# Reshaping a minibinder for 8-oxo-dGTP diphosphatase

The target was 8-oxo-dGTP diphosphatase from Planctomycetota.

Target sequence: MPNMNAGRTEQPNRTDKTPVTYGILGILQRDGRVLLIQRSRHVRVPLAWCFPGGTIEPGESQPDALVRELHEEVNLIVRPGRHLMTQTKHDGRLVLHCWSAEILDGDLRPNPQEVADLAWLTPAEVRSKAGVLPGTTDILDGIGL

Starting minibinder: SFLEMAIREVDRRKRRSGKGPLTYEREFELFIEVAAEVAVEEELSVEEAGALYQAAFEEARRRHQ

In silico complex, binder last:
């Protein structure tokens, strides 16, 4: 299941106030484009652009989190593909697992509590777009896009 | 400017952290985090927030070149 092949131990800092957060990001590709979302004004780093995803719940597998988050954020029903890469941020306090996903059904529609806008963009368009989080382009580099 | 507000707050947090110099990646993340706070506090438009994020990103890069 998810995380078993990461080969890394995510050790929290030794304080009670710095737990490790595990997140999932979904890489949906169509016609040479990837889906980005614009974060709503109601979430951290508002109005920045990134891949869709969110926090993995305690006890939730990575593929289950992927399916849940894509449904919650953008109203898609997806089949999880492959684990593509893992990013570690904040000195190990944030671990982001990136997965491919295949769209099975649903009408692409932002959940306005979490997502302000959506865009299908080529990798070149992502790299030139203002307000895209650096982690997003790092992921493109890491997966060869 | 909004960038100057962000720079002041980043530098204030770095001085108060007591953890010594930040890694390149960690300072980058701090700039984005602070820029996000400015965007909320100043109720920036989409265009203003995008410009602020890009400027903060460039400043973090400049500091590490």
């Amino acid at each position: 299941m998810p995380n078993m092949n990461a080969g890394r131990t995510e050790q929290p800092n030794r304080t009670d106030k710095t737990p490790v957060t595990y997140g999932i990001l979904g890489i949906l590709q169509r016609d040479g484009r990837v889906l980005l979302i614009q974060r709503s004004r109601h979430v951290r780093v508002p109005l920045a652009w990134c891949f869709p995803g969110g926090t993995i719940e305690p006890g939730e597998s990575q593929p289950d989190a992927l399916v849940r988050e894509l449904h919650e954020e953008v109203n898609l029903i997806v089949r999880p593909g492959r684990h593509l890469m893992t990013q570690t941020k904040h000195d190990g306090r944030l671990v982001l697992h990136c997965w491919s996903a295949e769209i099975l059904d649903g009408d692409l529609r932002p959940n306005p509590q979490e997502v302000a806008d959506l865009a299908w963009l080529t990798p070149a368009e992502v790299r030139s777009k203002a307000g895209v989080l650096p982690g997003t382009t790092d992921i493109l580099d890491g997966i060869g896009l | 400017s909004f960038l100057e507000m962000a720079i002041r707050e980043v530098d204030r947090r770095k001085r108060r952290s007591g953890k010594g110099p930040l890694t390149y990646e960690r300072e980058f993340e701090l700039f984005i985090e602070v820029a996000a706070e400015v965007a909320v506090e100043e109720e920036l438009s989409v265009e203003e927030a995008g410009a602020l994020y890009q400027a903060a990103f460039e400043e973090a890069r400049r500091r590490h070149q």

All structures and outcomes here were computed rather than measured, with each effect judged by comparing predicted interfaces.

## The binder's second and third helices

Tyr53Trp, in the binder's third helix, likely made a poorer binder than the starting design. The tyrosine had rested against the target's Val45, Pro46 and Ala48 and hydrogen-bonded to the Pro46 backbone. With tryptophan, no reliable binding pose emerged, perhaps because the larger ring could not reproduce that fit.

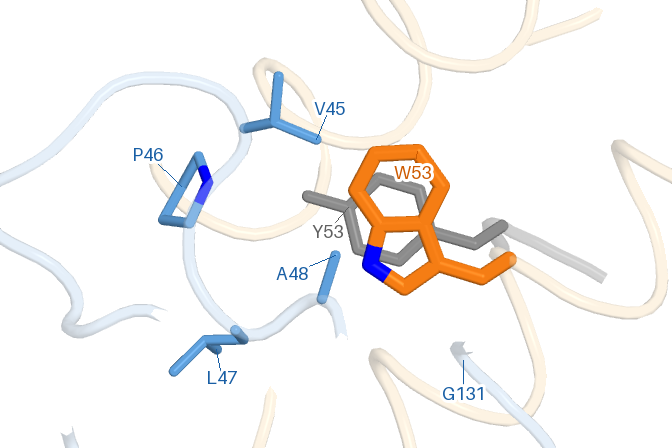
Tyr53Trp near target Val45, Pro46, Leu47, Ala48 and Gly131, with the old side chain gray, the new one orange and target residues blue. Dashes in these pictures mark polar contacts in a single prediction; the description keeps to bonds found in a majority of the models.

For Glu29Pro, in the second helix, the bottom line was poorer predicted binding. The glutamate had leaned on the target's His90 and hydrogen-bonded to its backbone, whereas the proline variant could not be placed with confidence. Proline lacks the amide hydrogen that a helix relies on, so it may have distorted this stretch.

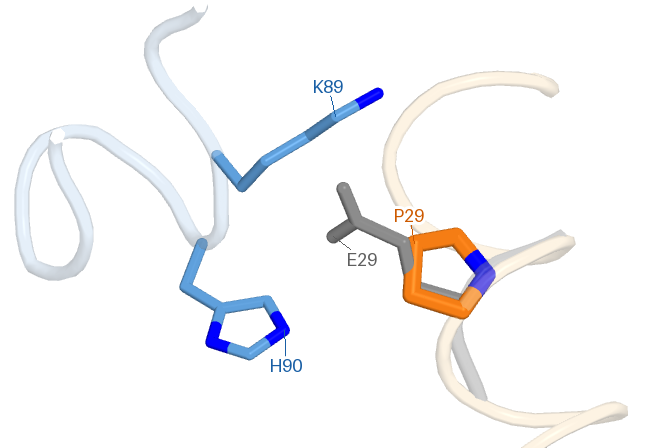
Glu29Pro laid onto the earlier design's pose, near target Lys89 and His90.

According to the prediction, the Tyr53Phe variant bound worse than the starting design. Phenylalanine kept the ring but lacked the hydroxyl that had reached the target's Pro46 backbone, and the pose became uncertain. That suggested the hydrogen bond helped to position the binder.

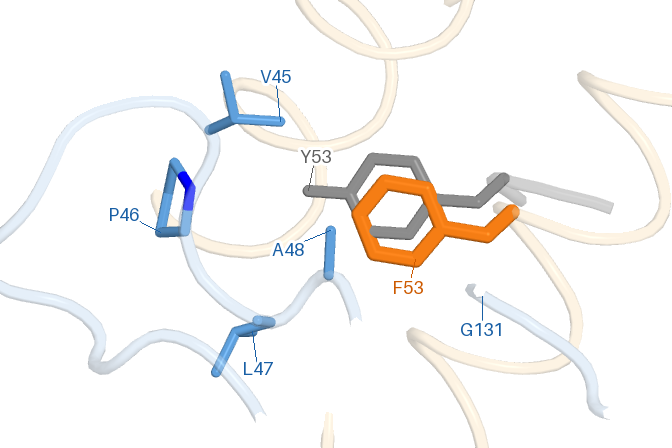
Tyr53Phe near target Val45, Pro46, Leu47, Ala48 and Gly131.

Carrying Ala36Gly in its second helix, the binder improved in predicted binding. Alanine had sat against the target's Val45, while glycine only grazed Pro46. Elsewhere, the binder's Ile32, Val46 and Phe57 gained contacts with the target's Leu133, Gln38 and Gly131, respectively. Glycine usually costs helix stability, but losing the methyl group may have let the surfaces settle closer. This became the best design so far.

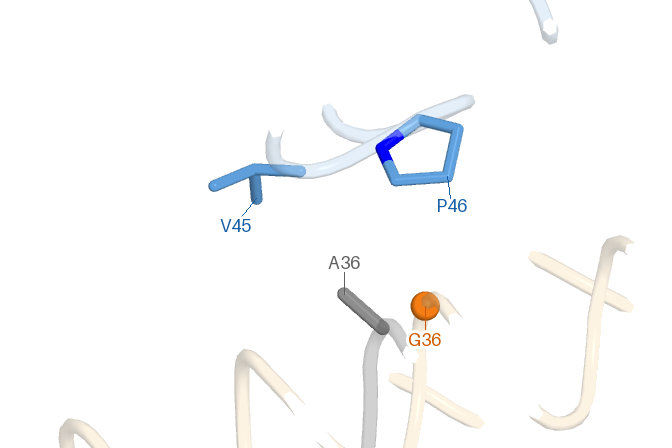
Ala36Gly beside target Val45 and Pro46.

Gln54Glu, in the third helix, likely gave a far poorer binder than the best design so far. Glutamine had lain against the target's Ala130, and its replacement left no dependable pose. Glutamate has a similar shape but is charged and cannot donate a side-chain hydrogen bond, which may have suited this target loop badly.

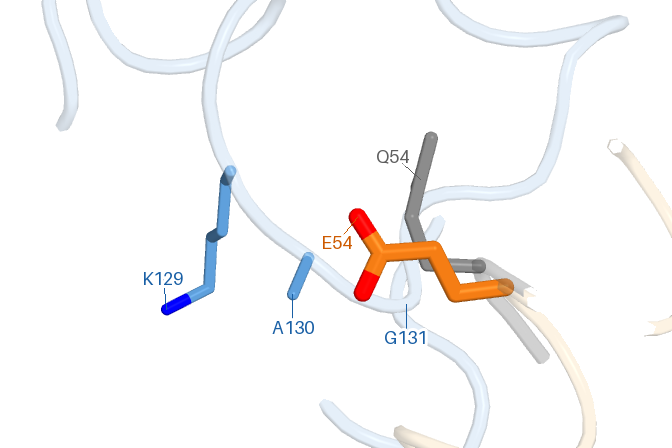
Gln54Glu near target Lys129, Ala130 and Gly131.

The verdict on Gly36Ile was weaker predicted binding. Isoleucine pressed against the target's Pro46, which glycine had hardly reached, but the binder adopted a different pose. The branched side chain probably needed more room than the earlier arrangement allowed.

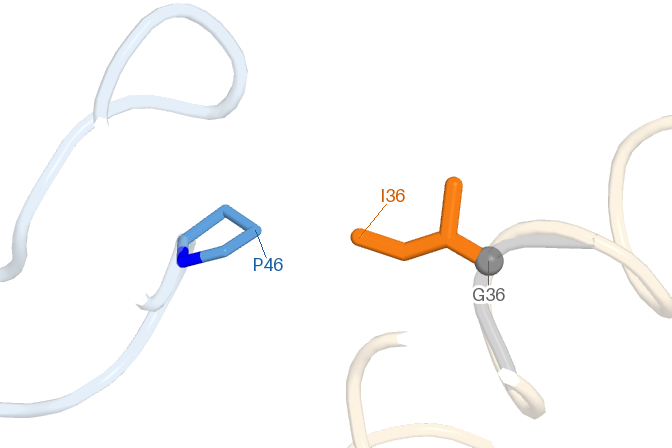
Gly36Ile beside target Pro46, with the old binder laid onto the new pose.

The Tyr53Leu variant was predicted to bind worse than the best design so far. Leucine met the target's Leu47 and Gly131 instead of Val45, Pro46 and Ala48, and could not bond to the Pro46 backbone. The binder's Glu25 and Glu33 gained salt bridges to the target's Lys89 and Arg44. These apparently did not offset the losses, which included binder Glu29's hydrogen bond and the recently gained contacts with target Gln38 and Gly131.

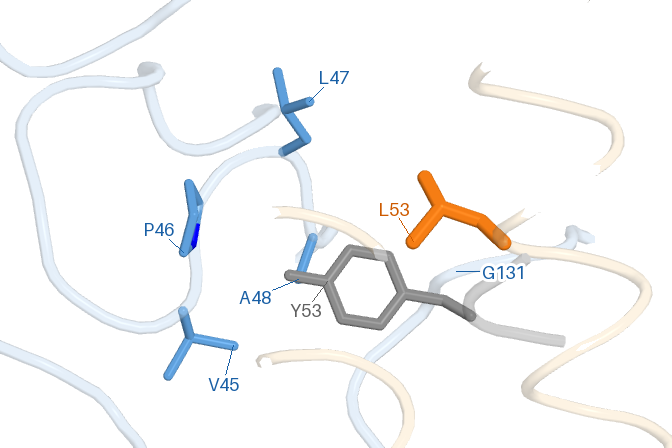
Tyr53Leu near target Val45, Pro46, Leu47, Ala48 and Gly131.

## Around the target's Arg41 and His90

With Leu44Phe, in the loop between its second and third helices, the binder was impaired in modelled binding. Both residues hydrogen-bonded to the target's Arg41 through their own backbone, so the contacts did not explain the decline.

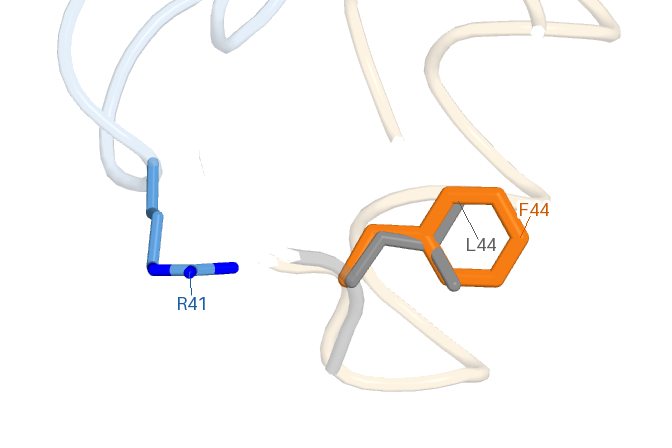
Leu44Phe near target Arg41.

Ala39Ile, in the second helix, likely made a far better binder, and it was carried forward with Ala36Gly. Alanine had brushed the target's Arg41 and Leu47. Isoleucine touched Pro46 and Leu47 just as lightly, and the binder's Val46 lost its contact with target Gln38. A larger hydrophobic side chain may have complemented this nonpolar patch or steadied the binder's helices, though such faint contacts hardly accounted for the size of the gain.

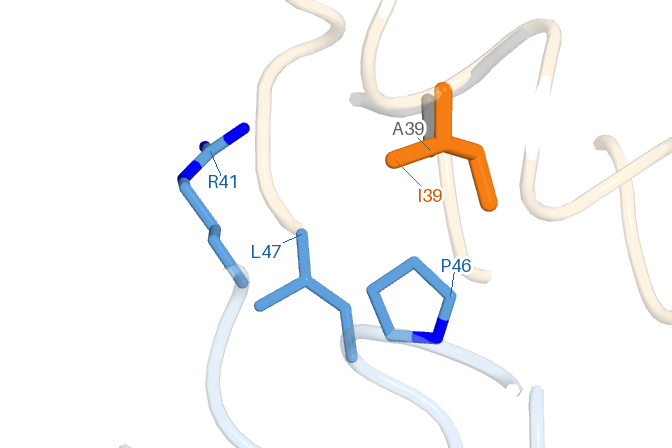
Ala39Ile near target Arg41, Pro46 and Leu47.

The upshot of Glu29Arg was essentially unaffected predicted binding. Arginine still lay against the target's His90 and hydrogen-bonded to that residue, replacing glutamate's bond to its backbone. It also brought a positive charge near the target's Arg93. The position seemed to tolerate either charge, and glutamate stayed.

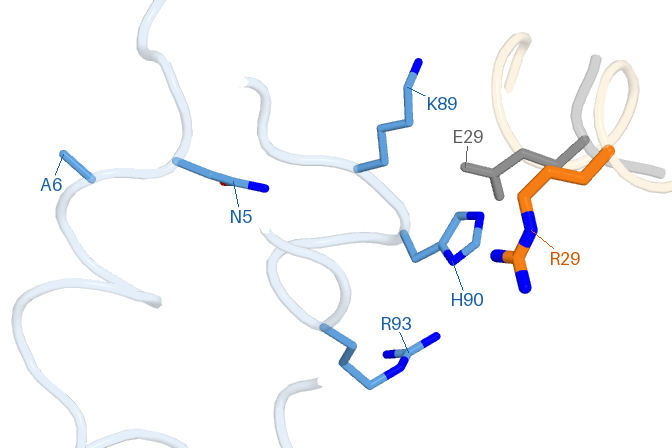
Glu29Arg near target Asn5, Ala6, Lys89, His90 and Arg93.

Tried again with Ile39 in the binder, the Leu44Phe variant was computed to bind worse than the best design so far. The backbone hydrogen bond to the target's Arg41 again survived. The rigid ring may have fitted poorly within the binder itself, though the contacts offered no evidence for that.

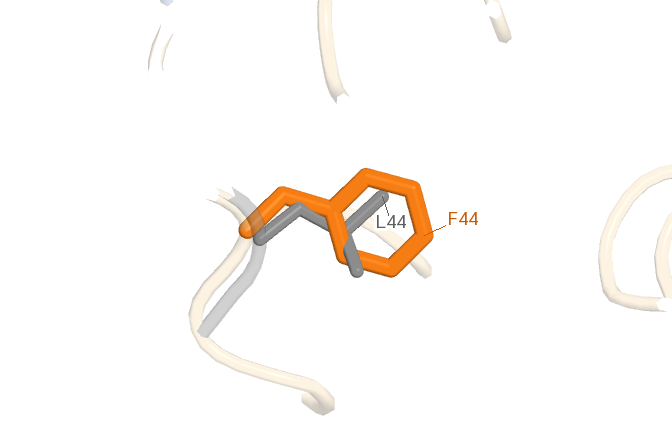
Leu44Phe, with no target residue close enough to be drawn.

Carrying Leu44Met, the binder was about unchanged in predicted binding, so leucine remained. Methionine preserved the same backbone bond to the target's Arg41. Being flexible, hydrophobic and similar in size, it plausibly filled leucine's space more easily than phenylalanine had.

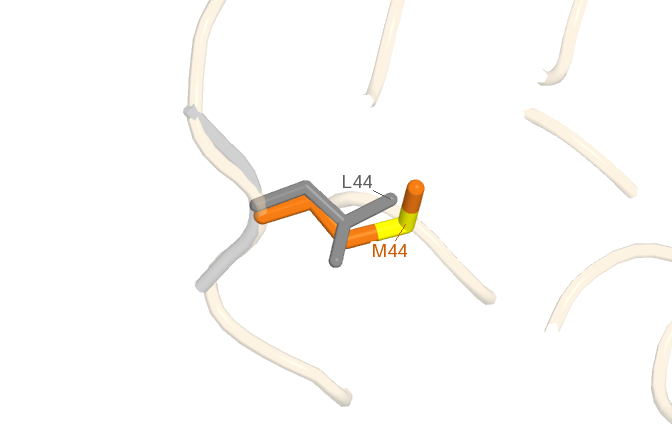
Leu44Met, with no target residue near enough to show.

## Facing the target's Pro134 and Asp91

Phe28Leu, in the second helix, likely produced a far better binder, and it joined Ala36Gly and Ala39Ile in the best design so far. Both side chains nestled against the target's Pro134, so no new partner explained the large gain. The smaller leucine may simply have matched the proline ring more comfortably while keeping the contact hydrophobic.

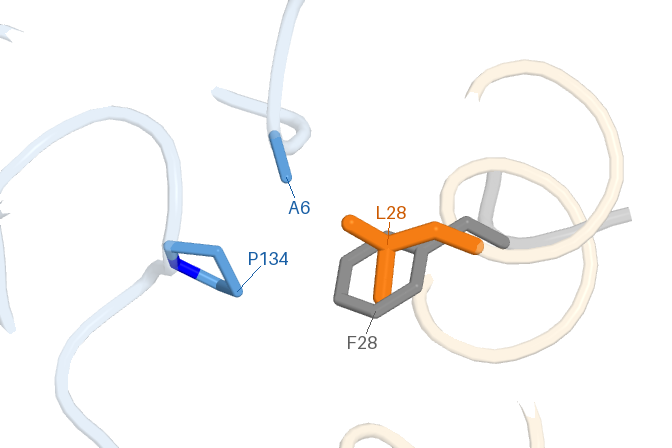
Phe28Leu near target Ala6 and Pro134.

For Arg26Glu, in the same helix, the result was much the same predicted binding. Arginine had contacted the target's Asp91 and formed a salt bridge with it, whereas glutamate only skimmed the target's Arg8. The bridge apparently contributed little, as is common when water competes for charged groups. Arginine was retained.

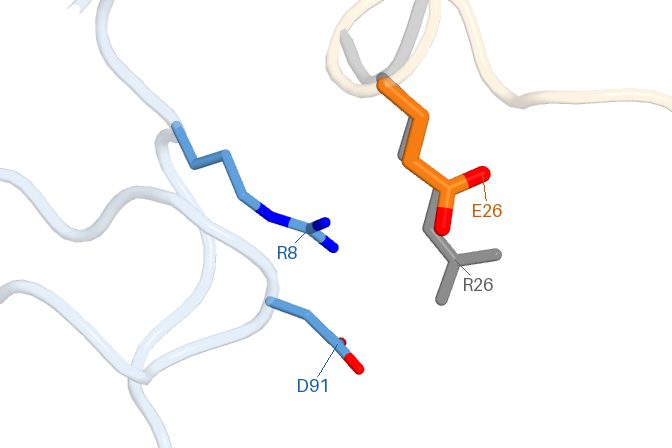
Arg26Glu near target Arg8 and Asp91.

## The target loops bearing Pro46 and His90

According to the prediction, the Tyr53Ser variant bound far worse than the best design so far, and no convincing pose was found. Serine offered a hydroxyl but was probably too short to reach the target's Pro46 backbone, and it had no ring to cover Val45, Pro46 and Ala48. Together with the other replacements here, this suggested that the site needed both ring and hydroxyl.

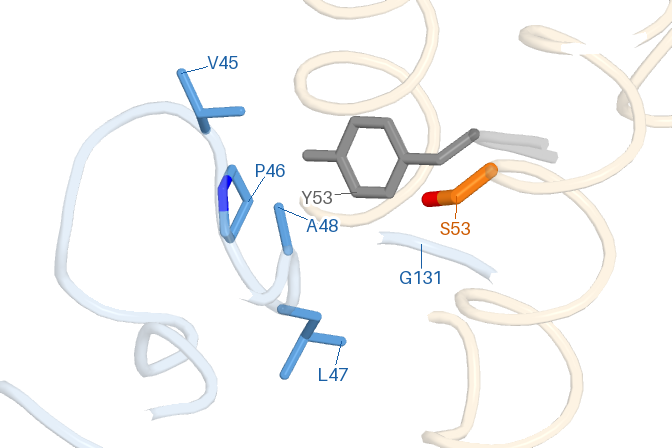
Tyr53Ser near target Val45, Pro46, Leu47, Ala48 and Gly131.

With Leu44Asp, the binder lost predicted binding strength. The backbone bond to the target's Arg41 persisted, leaving the cause unclear. Since methionine had been tolerated and phenylalanine had not, the binder's loop seemed to prefer a hydrophobic side chain without a ring.

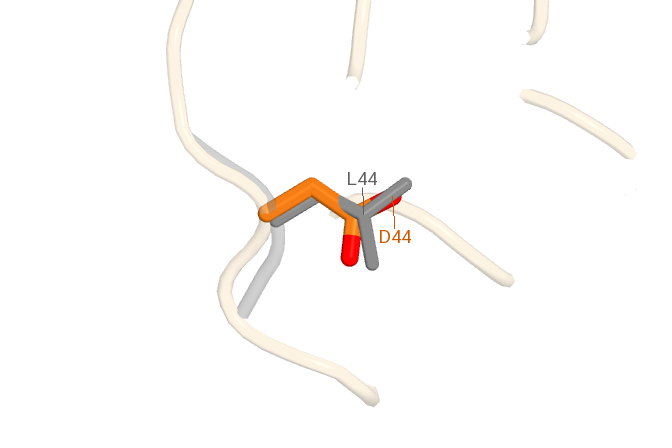
Leu44Asp, with no target residue within drawing distance.

Glu29Asp likely left the binder on par with the best design so far, and it was not adopted. The shorter aspartate gave up the hydrogen bond to the target's His90 backbone and scarcely reached that residue. The bond therefore looked dispensable, supporting the idea that proline had done its harm through the helix.

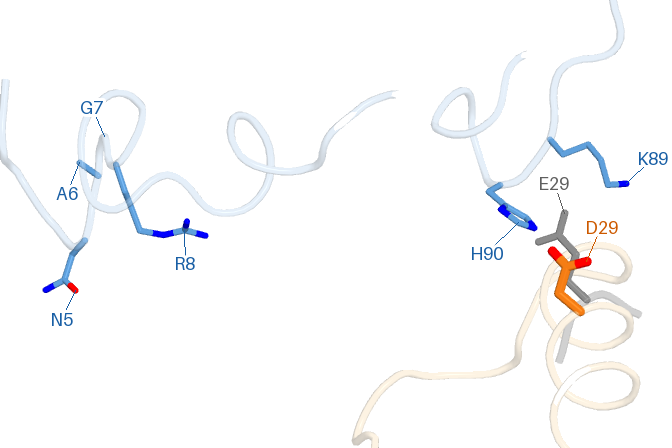
Glu29Asp near target Asn5, Ala6, Gly7, Arg8, Lys89 and His90.

The bottom line on Gly36Arg was far poorer predicted binding. Glycine had made glancing contact with the target's Pro46, while the arginine variant had no trustworthy placement. Crowding was the simplest reading, since alanine and isoleucine had also fared worse than glycine. Repulsion from the target's nearby Arg44 may have added to it.

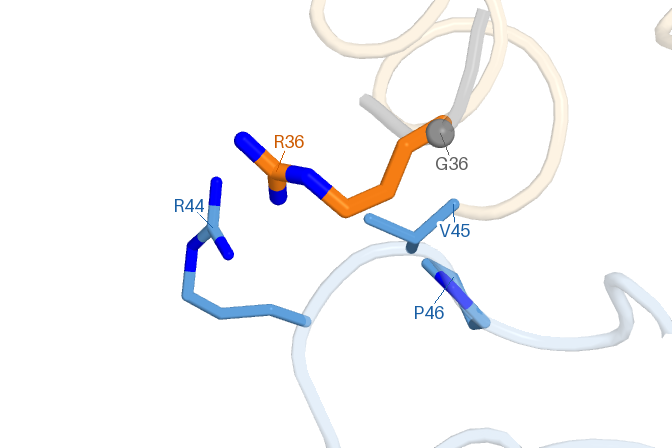
Gly36Arg near target Arg44, Val45 and Pro46.

## The whole interface

The best design overall combined Phe28Leu, Ala36Gly and Ala39Ile. It had a confidently modelled interface and was predicted to bind far better than the starting design.

Final sequence: SFLEMAIREVDRRKRRSGKGPLTYERELELFIEVAGEVIVEEELSVEEAGALYQAAFEEARRRHQ

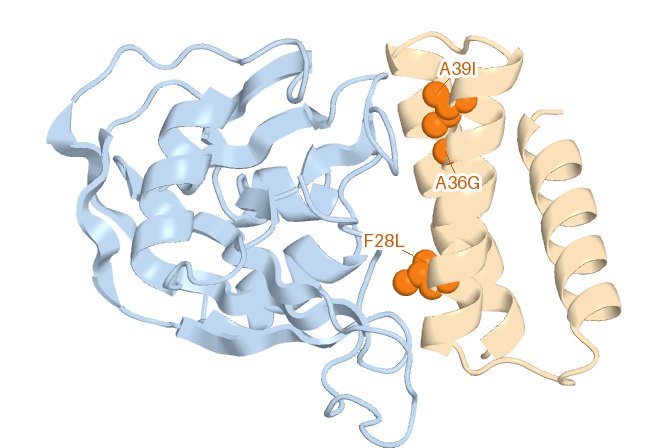
The final complex, with the target pale blue, the binder pale orange and side chains that differ from the start as orange spheres.

The predictions favored a mostly hydrophobic binder face spanning two target stretches, Val45 to Ala48 and Ala130 to Pro134. Against the first, binder position 53 needed tyrosine, apparently for both packing and a hydrogen bond to the target's backbone. Position 36 did best as glycine, and position 39 preferred isoleucine to alanine. Against the second, binder position 28 favored leucine over phenylalanine, and position 54 favored neutral glutamine, which in the final design hydrogen-bonded to the target's Gly131 backbone. The binder's Ile32, Ala49 and Phe57 also lined these stretches, though they were never varied.

The binder's charged positions 26 and 29 were more forgiving, each accepting a reversal of charge. What the predictions disfavored in the binder was replacing Tyr53, adding bulk at 36, or placing glutamate at 54, proline at 29, or phenylalanine or aspartate at 44.